# Nanobody variants against an archaeal phospholipase/carboxylesterase/thioesterase domain

A loop tryptophan was the most distinctive residue of the site on the target, an archaeal phospholipase/carboxylesterase/thioesterase domain-containing protein. The site also held a tyrosine, aliphatic side chains and several acidic residues. All structures and outcomes here were predicted by computation, and none was checked by experiment.

Target sequence: MLIWAHGLWGSPNGSKVTAIRESGIKVNSPDFNNMELDERVDILNELVSKEEVVLAGSSYGGLACALVAQQQPKQVKGMLLLAPALHLPEAPNNAPENLVAPKDLPITIIHSTTDEIVPISASQNYVDRSENKINLIEVEDSHVLENSIELIISETNKLLNR

Starting nanobody (VHH): QVQLVESGGGLVQPGGSLRLSCAASGFTFGYYVMNWYRQVPGQGLEWVTSIRFFGKTEYADSVKGRFTVSRDNPKSTVSLQMNSLKPEDTGVYYCMAQLEFRPEITHWGQGTQVTVSS

Backbone model:
């Protein structure tokens, strides 16, 4: 099962998660509207405690996913991060350099090299500091990855079908 | 084109109130922390208050309990209600937008004058 974590300004029914659902993928998409990072992480931790899942997250939701994967690595069997806000100082505990990937977790990151909202270095630095062969896919798109929907669906299926 | 336009400044007696407004355009308002700063005569630029997208607020100690910041995201405006004004609140008040995920990116308004005088 896929759990979708939308970003700070997104919704549980945004265009990306809708496209994933319309491709035939069952998605659990909690509503994080008006929630700060700690609440988002608490909800995700509760959901992953019930069964092993693939986490997918966009922007701020990507940050929440990366935190949950670090806290409960056995419950996460794959992770897809879309323009993830991994550089933000509030996590973990004002030390973003401590945010690293679990060693054996299959992870794909899709991030635009020209992202004006979250710099590509947020993903590049996460890859560099992690002992994980993260599949970082750099594209030429926008923060919302509006031209990468087919790539997002393809990479989601790869993580689900392992 | 990015613009921040402050309004609502003026002359007021000590103990009075003013409401400042800042209209934003040319950027995605929801991505930004909105701030008020002031330039007090004979002093440097002073941070007054911040408000995040979700409405979480912070205030300088000198204005807590007297000032209230709010934002209207659909209208791309931020407001500052200033009550119990003191002569030391006199200054030019600036609206400033800071991109939350890239805080080095800032936009400033031209300011509005607030004068608190007997």
């Amino acid at each position: 099962m896929l759990i979708w974590a939308h970003g700070l300004w997104g919704s549980p029914n945004g265009s990306k998660v809708t496209a994933i659902r319309e491709s035939g993928i069952k998605v659990n998409s909690p509503d994080f509207n008006n929630m700060e990072l700690d609440e988002r992480v608490d909800i995700l931790n509760e959901l992953v405690s019930k069964e092993e899942v693939v986490l997918a997250g966009s922007s701020y939701g990507g940050l929440a996913c990366a935190l949950v994967a670090q806290q409960q690595p056995k419950q996460v069997k794959g992770m897809l991060l879309l323009a993830p806000a991994l550089h933000l100082p509030e996590a973990p505990n004002n030390a973003p350099e401590n945010l690293v990937a679990p060693k054996d977790l299959p992870i794909t990151i899709i991030h635009s090299t020209t992202d004006e909202i979250v710099p590509i270095s947020a993903s590049q630095n996460y890859v560099d500091r992690s002992e994980n062969k993260i599949n970082l896919i750099e594209v030429e798109d926008s923060h919302v990855l509006e031209n990468s929907i087919e790539l997002i669906i393809s990479e989601t299926n790869k993580l689900l079908n392992r | 084109q990015v613009q921040l336009v402050e309004s609502g400044g003026g002359l007021v007696q000590p103990g009075g109130s003013l409401r400042l407004s800042c209209a934003a355009s040319g950027f995605t308002f929801g991505y930004y922390v909105m701030n008020w700063y002031r330039q007090v005569p004979g002093q440097g630029l002073e941070w007054v208050t911040s408000i995040r997208f979700f409405g979480k607020t912070e205030y300088a100690d000198s204005v807590k309990g007297r000032f209230t910041v709010s934002r209207d995201n659909p209208k791309s405006t931020v407001s500052l209600q200033m009550n119990s004004l003191k002569p030391e609140d006199t200054g030019v008040y600036y609206c400033m937008a800071q991109l939350e995920f890239r805080p080095e990116i800032t936009h400033w308004g031209q300011g509005t004058q607030v004068t608190v005088s007997s």

Residues were numbered sequentially along each chain, without an antibody numbering scheme. At the start, the binder's CDR1 lay against target W9, and its CDR2 reached L8, W9 and the loop from N34 to E36. CDR3 met a largely hydrophobic target surface that included Y60, L88 and I117. Each variant was made from the best binder so far, the incumbent, and compared with it.

## E100->Q + R102->Y

In CDR3, E100 grazed target L8 and L88, while R102 hydrogen-bonded to the backbone of target E116 and rested on I117 and P119. With glutamine and tyrosine in their places, the variant was predicted to bind more weakly. No reliable bound structure emerged, so the contacts offered no explanation, and neither change could be blamed alone.

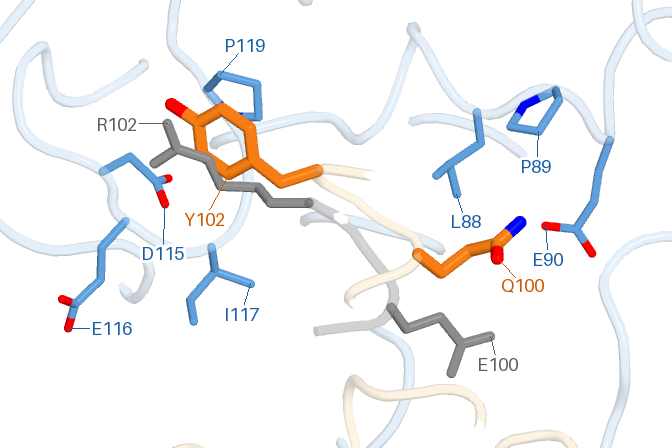
E100->Q + R102->Y near target L88, E90, E116, I117 and P119, with old side chains in gray, new ones in orange and target residues in blue. Here and below, any dashes link polar atoms that lie close in one sampled model; the discussion ignores those that don't recur across predictions.

## E100->V

Binder E100, in light contact with target L8 and L88, was changed to valine. Predicted binding was tighter, and this variant became the incumbent. V100 only brushed target L8, L88 and E90, so added packing hardly accounted for the gain. The benefit may have come from replacing a negative charge with a small nonpolar group beside leucines and a glutamate.

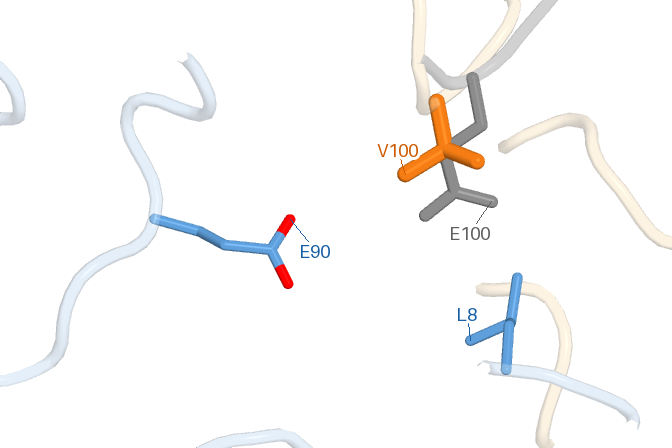
E100->V beside target L8 and E90.

## K56->R

K56 in CDR2, which lay against target E36, became arginine. The variant was predicted to bind more tightly, and R56 was carried forward. The arginine kept the E36 contact and formed salt bridges with D38 and E39 on a target helix. Since the charge was unchanged, its longer reach and broad guanidinium group probably suited this acidic cluster better.

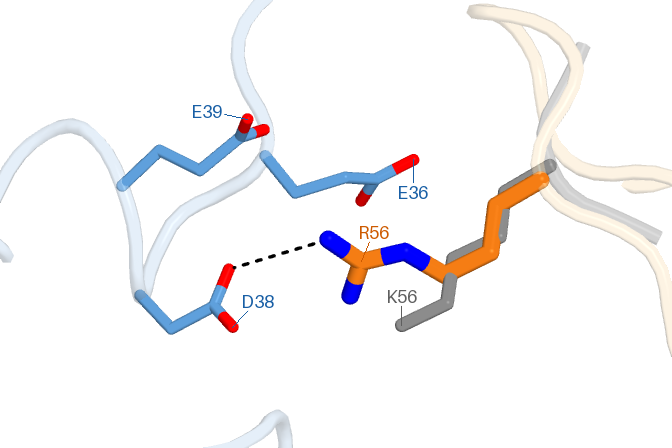
K56->R with target E36, D38 and E39.

## R52->Y

Tyrosine replaced R52, a CDR2 residue that leaned on target E36 and formed salt bridges with both E36 and E90. This variant was predicted to bind much more weakly and was dropped.

Y52 packed against target E90 but had no charge to pair with it. Binder R56 left target D38 and E39 for E90, binder F54 gained a backbone hydrogen bond with E36, and binder V100 settled against L88. These new contacts apparently could not make up for the lost ion pairs.

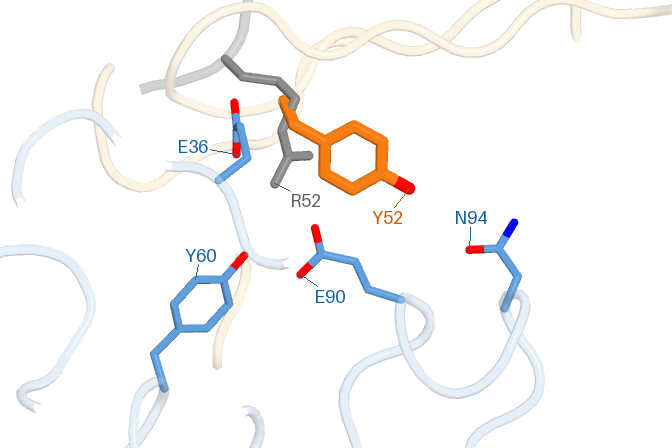
R52->Y among target E36, Y60, E90 and N94.

## F53->P

In the incumbent, F53 of CDR2 rested against target L8. Changing it to proline gave a variant predicted to bind more tightly, which took over as incumbent. P53 made only glancing contact with target W9, so the contacts did not explain the improvement. Proline restricts the backbone and may have favored a loop shape that positioned its neighbors well.

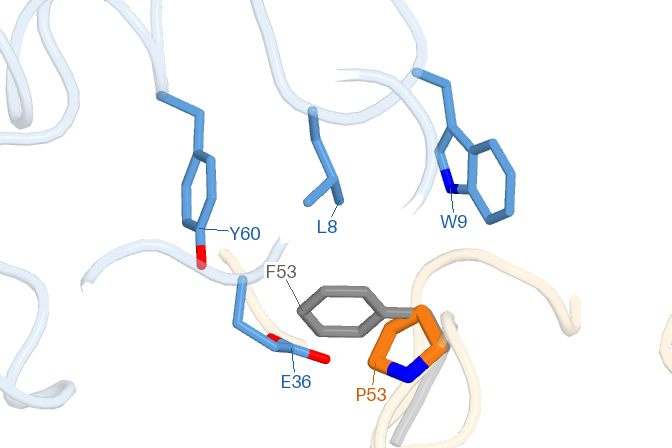
F53->P with target L8, W9, E36 and Y60.

## V100->H

Binder V100, which skimmed target L8, L88 and E90, was exchanged for histidine. Modelled binding became much weaker, and valine stayed. Yet H100 packed against target Y60 and E90 and hydrogen-bonded to E90. Accommodating a larger polar ring and stripping away its water may have cost more than those contacts returned.

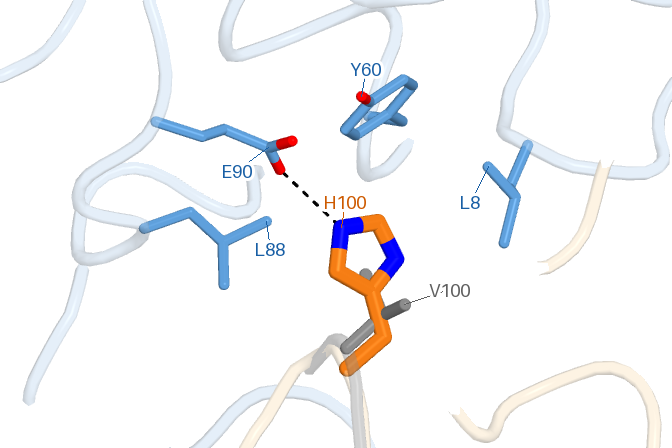
V100->H near target L8, Y60, L88 and E90.

## F54->I + F101->V

This variant replaced binder aromatic rings with smaller branched side chains. F54 in CDR2 had touched target L8, W9, N34 and M35. F101 in CDR3 had sat among target L8, Y60, A85, L88, I117 and V118, with a backbone hydrogen bond to H87.

The variant was predicted to bind much more weakly and was discarded. It could not be placed on the target with confidence. Lost aromatic packing was a plausible cause, although this variant could not separate the two changes.

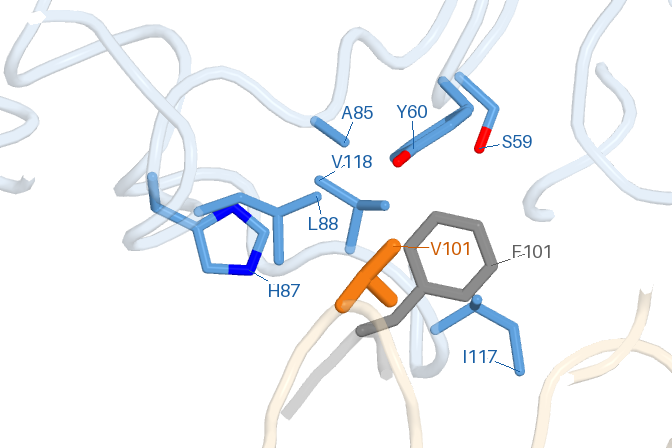
The F101->V change of this pair, with target Y60, A85, H87, L88, I117 and V118.

## G30->S

G30 in CDR1, whose backbone hydrogen-bonded to target W9, became serine. Predicted binding was essentially unchanged, so the incumbent kept glycine. S30 merely grazed W9, without the hydrogen bond, and binder Y31 lost its packing against target L8. Those contacts seemed either to contribute little or to be readily offset.

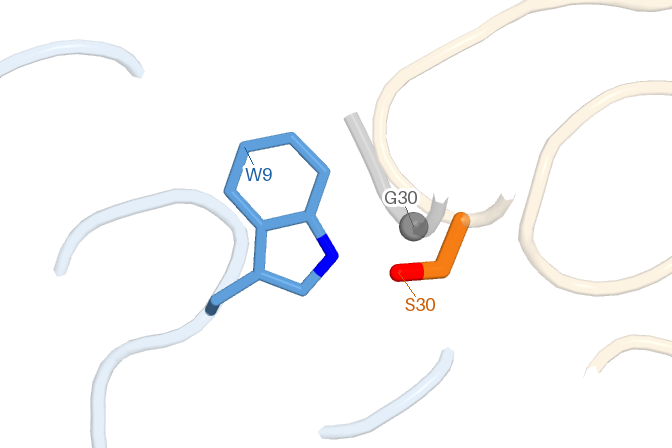
G30->S next to target W9.

## T28->D + E58->T

Neither T28 in CDR1 nor E58 in CDR2 had any persistent contact with the target. With aspartate at 28 and threonine at 58, the nanobody was predicted to bind more tightly, and both changes entered the incumbent. The new residues also made no lasting contact, leaving the gain unexplained. A shift in charge distribution or loop preference was possible, but neither change could be credited individually.

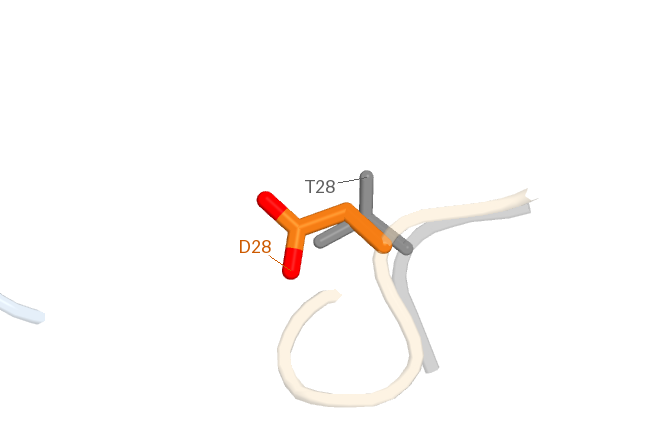
The T28->D change of this pair, with no target residue close enough to be drawn.

## F101->V

Binder F101 was changed to valine on its own. It had contacted target L8, Y60, A85, L88, I117 and V118, and its backbone had hydrogen-bonded to H87. The variant was predicted to bind far more weakly, so the incumbent stood.

V101 retained the hydrogen bond but packed only against I117. Binder V100 and R102 picked up packing with target L8 and I117, respectively. Valine was probably too short to fill this hydrophobic pocket, and the backbone bond and neighboring contacts did not appear to compensate.

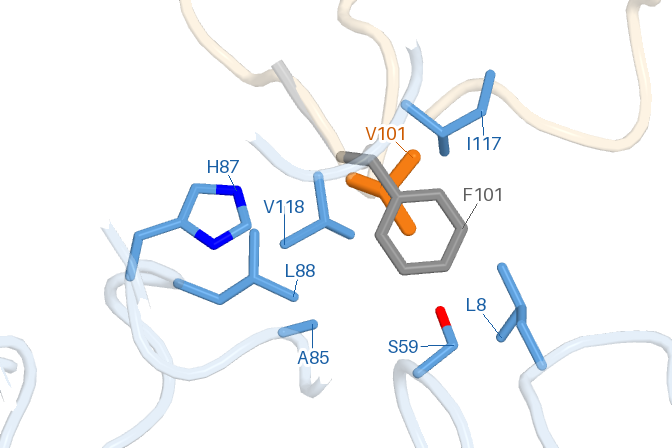
F101->V amid target L8, A85, H87, L88, I117 and V118.

## P103->L

Leucine was substituted for P103, a CDR3 residue with no consistent target contact. Binding was predicted to weaken, and proline was retained. L103 did reach target P89, but losing proline's backbone constraint may have loosened the loop that presented binder F101.

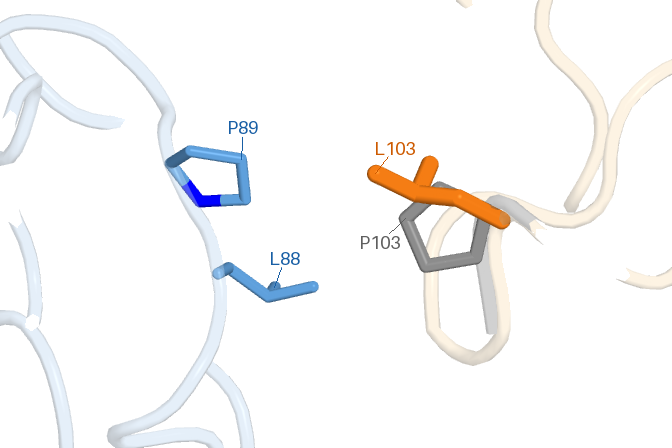
P103->L alongside target L88 and P89.

## R52->S

Binder R52, salt-bridged to target E36 and E90, was shortened to serine. The result was predicted to bind much more weakly and was not kept. S52 hydrogen-bonded to E36, but the salt bridges were gone. Binder P53 gained packing against target W9, while binder Y31 lost it against L8. With both a large and a small neutral replacement faring poorly, the position seemed to need arginine's positive charge and reach.

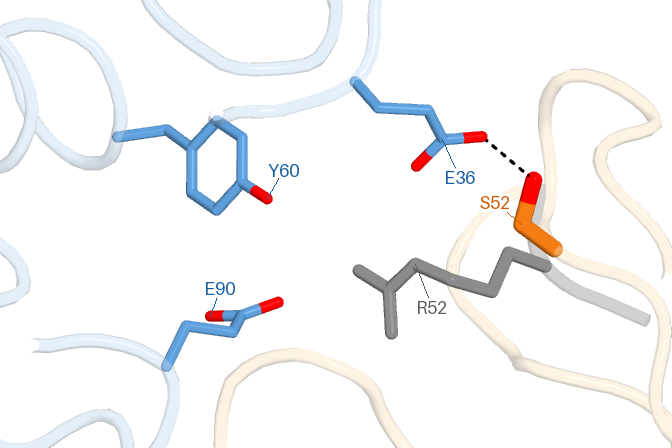
R52->S with target E36, Y60 and E90.

## F54->H

Histidine took the place of binder F54, which had nestled against target L8, W9, N34 and M35. Predicted binding was far weaker, leaving the incumbent in place.

H54 hydrogen-bonded to target R40 and to the backbones of L8 and N34, and it packed against W9, N33 and N34. Binder P53 also came to rest on W9. Packing with target L8 and M35 was lost, however, which suggested that this patch valued a nonpolar ring above hydrogen bonds that water could also supply.

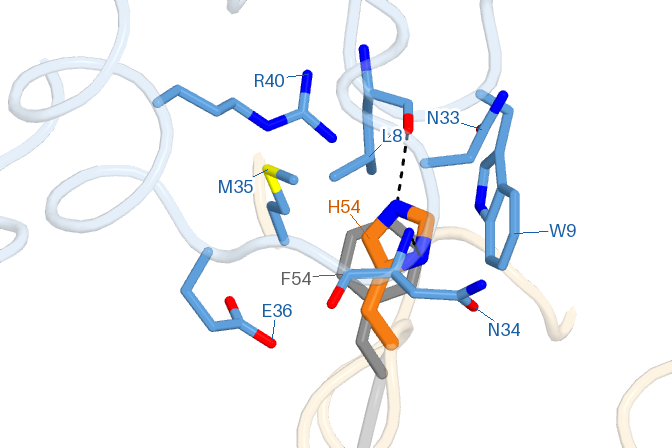
F54->H among target L8, W9, N33, N34, M35 and R40.

## R56->K + F101->S

Binder R56, which lay on target E36 and paired with D38 and E39, reverted to lysine. Binder F101, in the pocket lined by target Y60, L88, I117 and their neighbors, became serine. The combination was predicted to bind much more weakly and was set aside.

No dependable arrangement of the complex was obtained. Earlier single changes suggested that both the lysine and the loss of the ring could have hurt, but their shares remained unresolved.

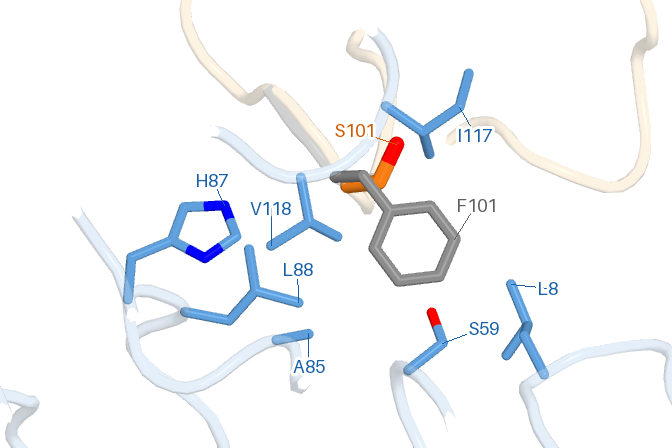
The F101->S change of this pair, with target L8, A85, H87, L88, I117 and V118.

## P53->V + F101->V

Valine replaced both binder P53, which lightly touched target W9, and binder F101, which occupied the hydrophobic pocket. The variant was predicted to bind far more weakly, and neither change was adopted.

V53 brushed target W9 and E36. V101 again kept only the backbone hydrogen bond to target H87 and packing against I117, while binder V100 gained packing with L8. Because F101->V alone had caused a large predicted loss, it was probably sufficient here, and the effect of P53->V stayed uncertain.

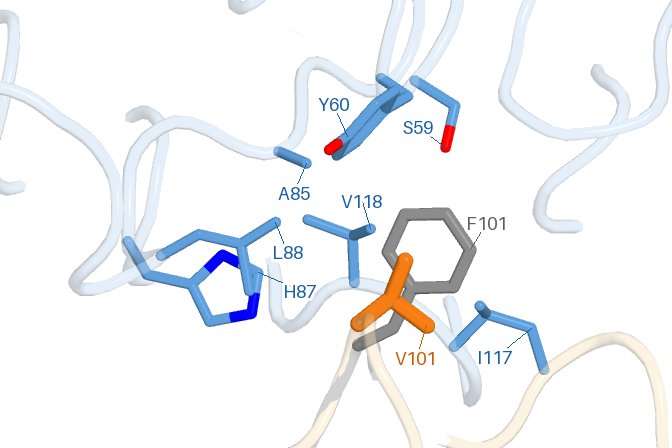
The F101->V change of this pair, near target S59, Y60, A85, H87, L88, I117 and V118.

## T28->D + F53->P + K56->R + E58->T + E100->V

The last incumbent, carrying these changes, was the best design overall. It was predicted to bind much more tightly than the starting nanobody, and its interface was modelled with confidence.

Final sequence: QVQLVESGGGLVQPGGSLRLSCAASGFDFGYYVMNWYRQVPGQGLEWVTSIRPFGRTTYADSVKGRFTVSRDNPKSTVSLQMNSLKPEDTGVYYCMAQLVFRPEITHWGQGTQVTVSS

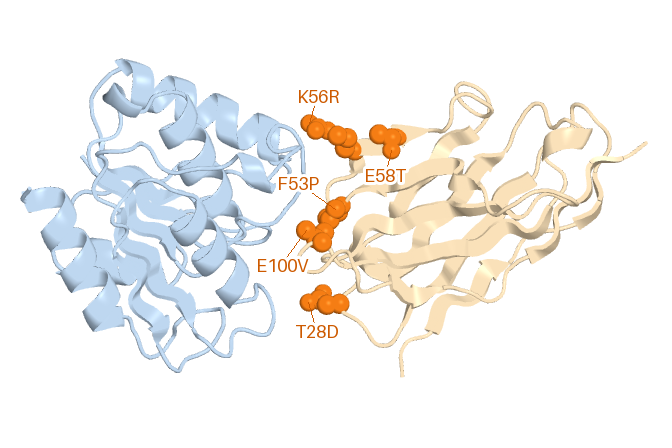
The whole final complex, with the target in pale blue, the binder in pale orange and side chains that differ from the start as orange spheres.

## What the target wanted from a binder

The predictions favored large nonpolar rings at binder positions 54 and 101. F54 covered target L8, W9, N34 and M35, while F101 filled the pocket formed by L8, Y60, A85, L88, I117 and V118. They also favored arginines facing the target's acids, with R52 bridging E36 and E90, and R56 reaching D38 and E39. Binder G30 and Y31 added contact around target W9, though serine was tolerated at 30.

Around this core, the models preferred a small nonpolar residue at binder position 100 and prolines at 53 and 103. Binder D28 and T58 were favored as a pair, for reasons the contacts did not reveal.

The predictions argued against neutral residues at 52, a smaller side chain at 101, and histidine at 54 or 100, even where the replacement brought new hydrogen bonds.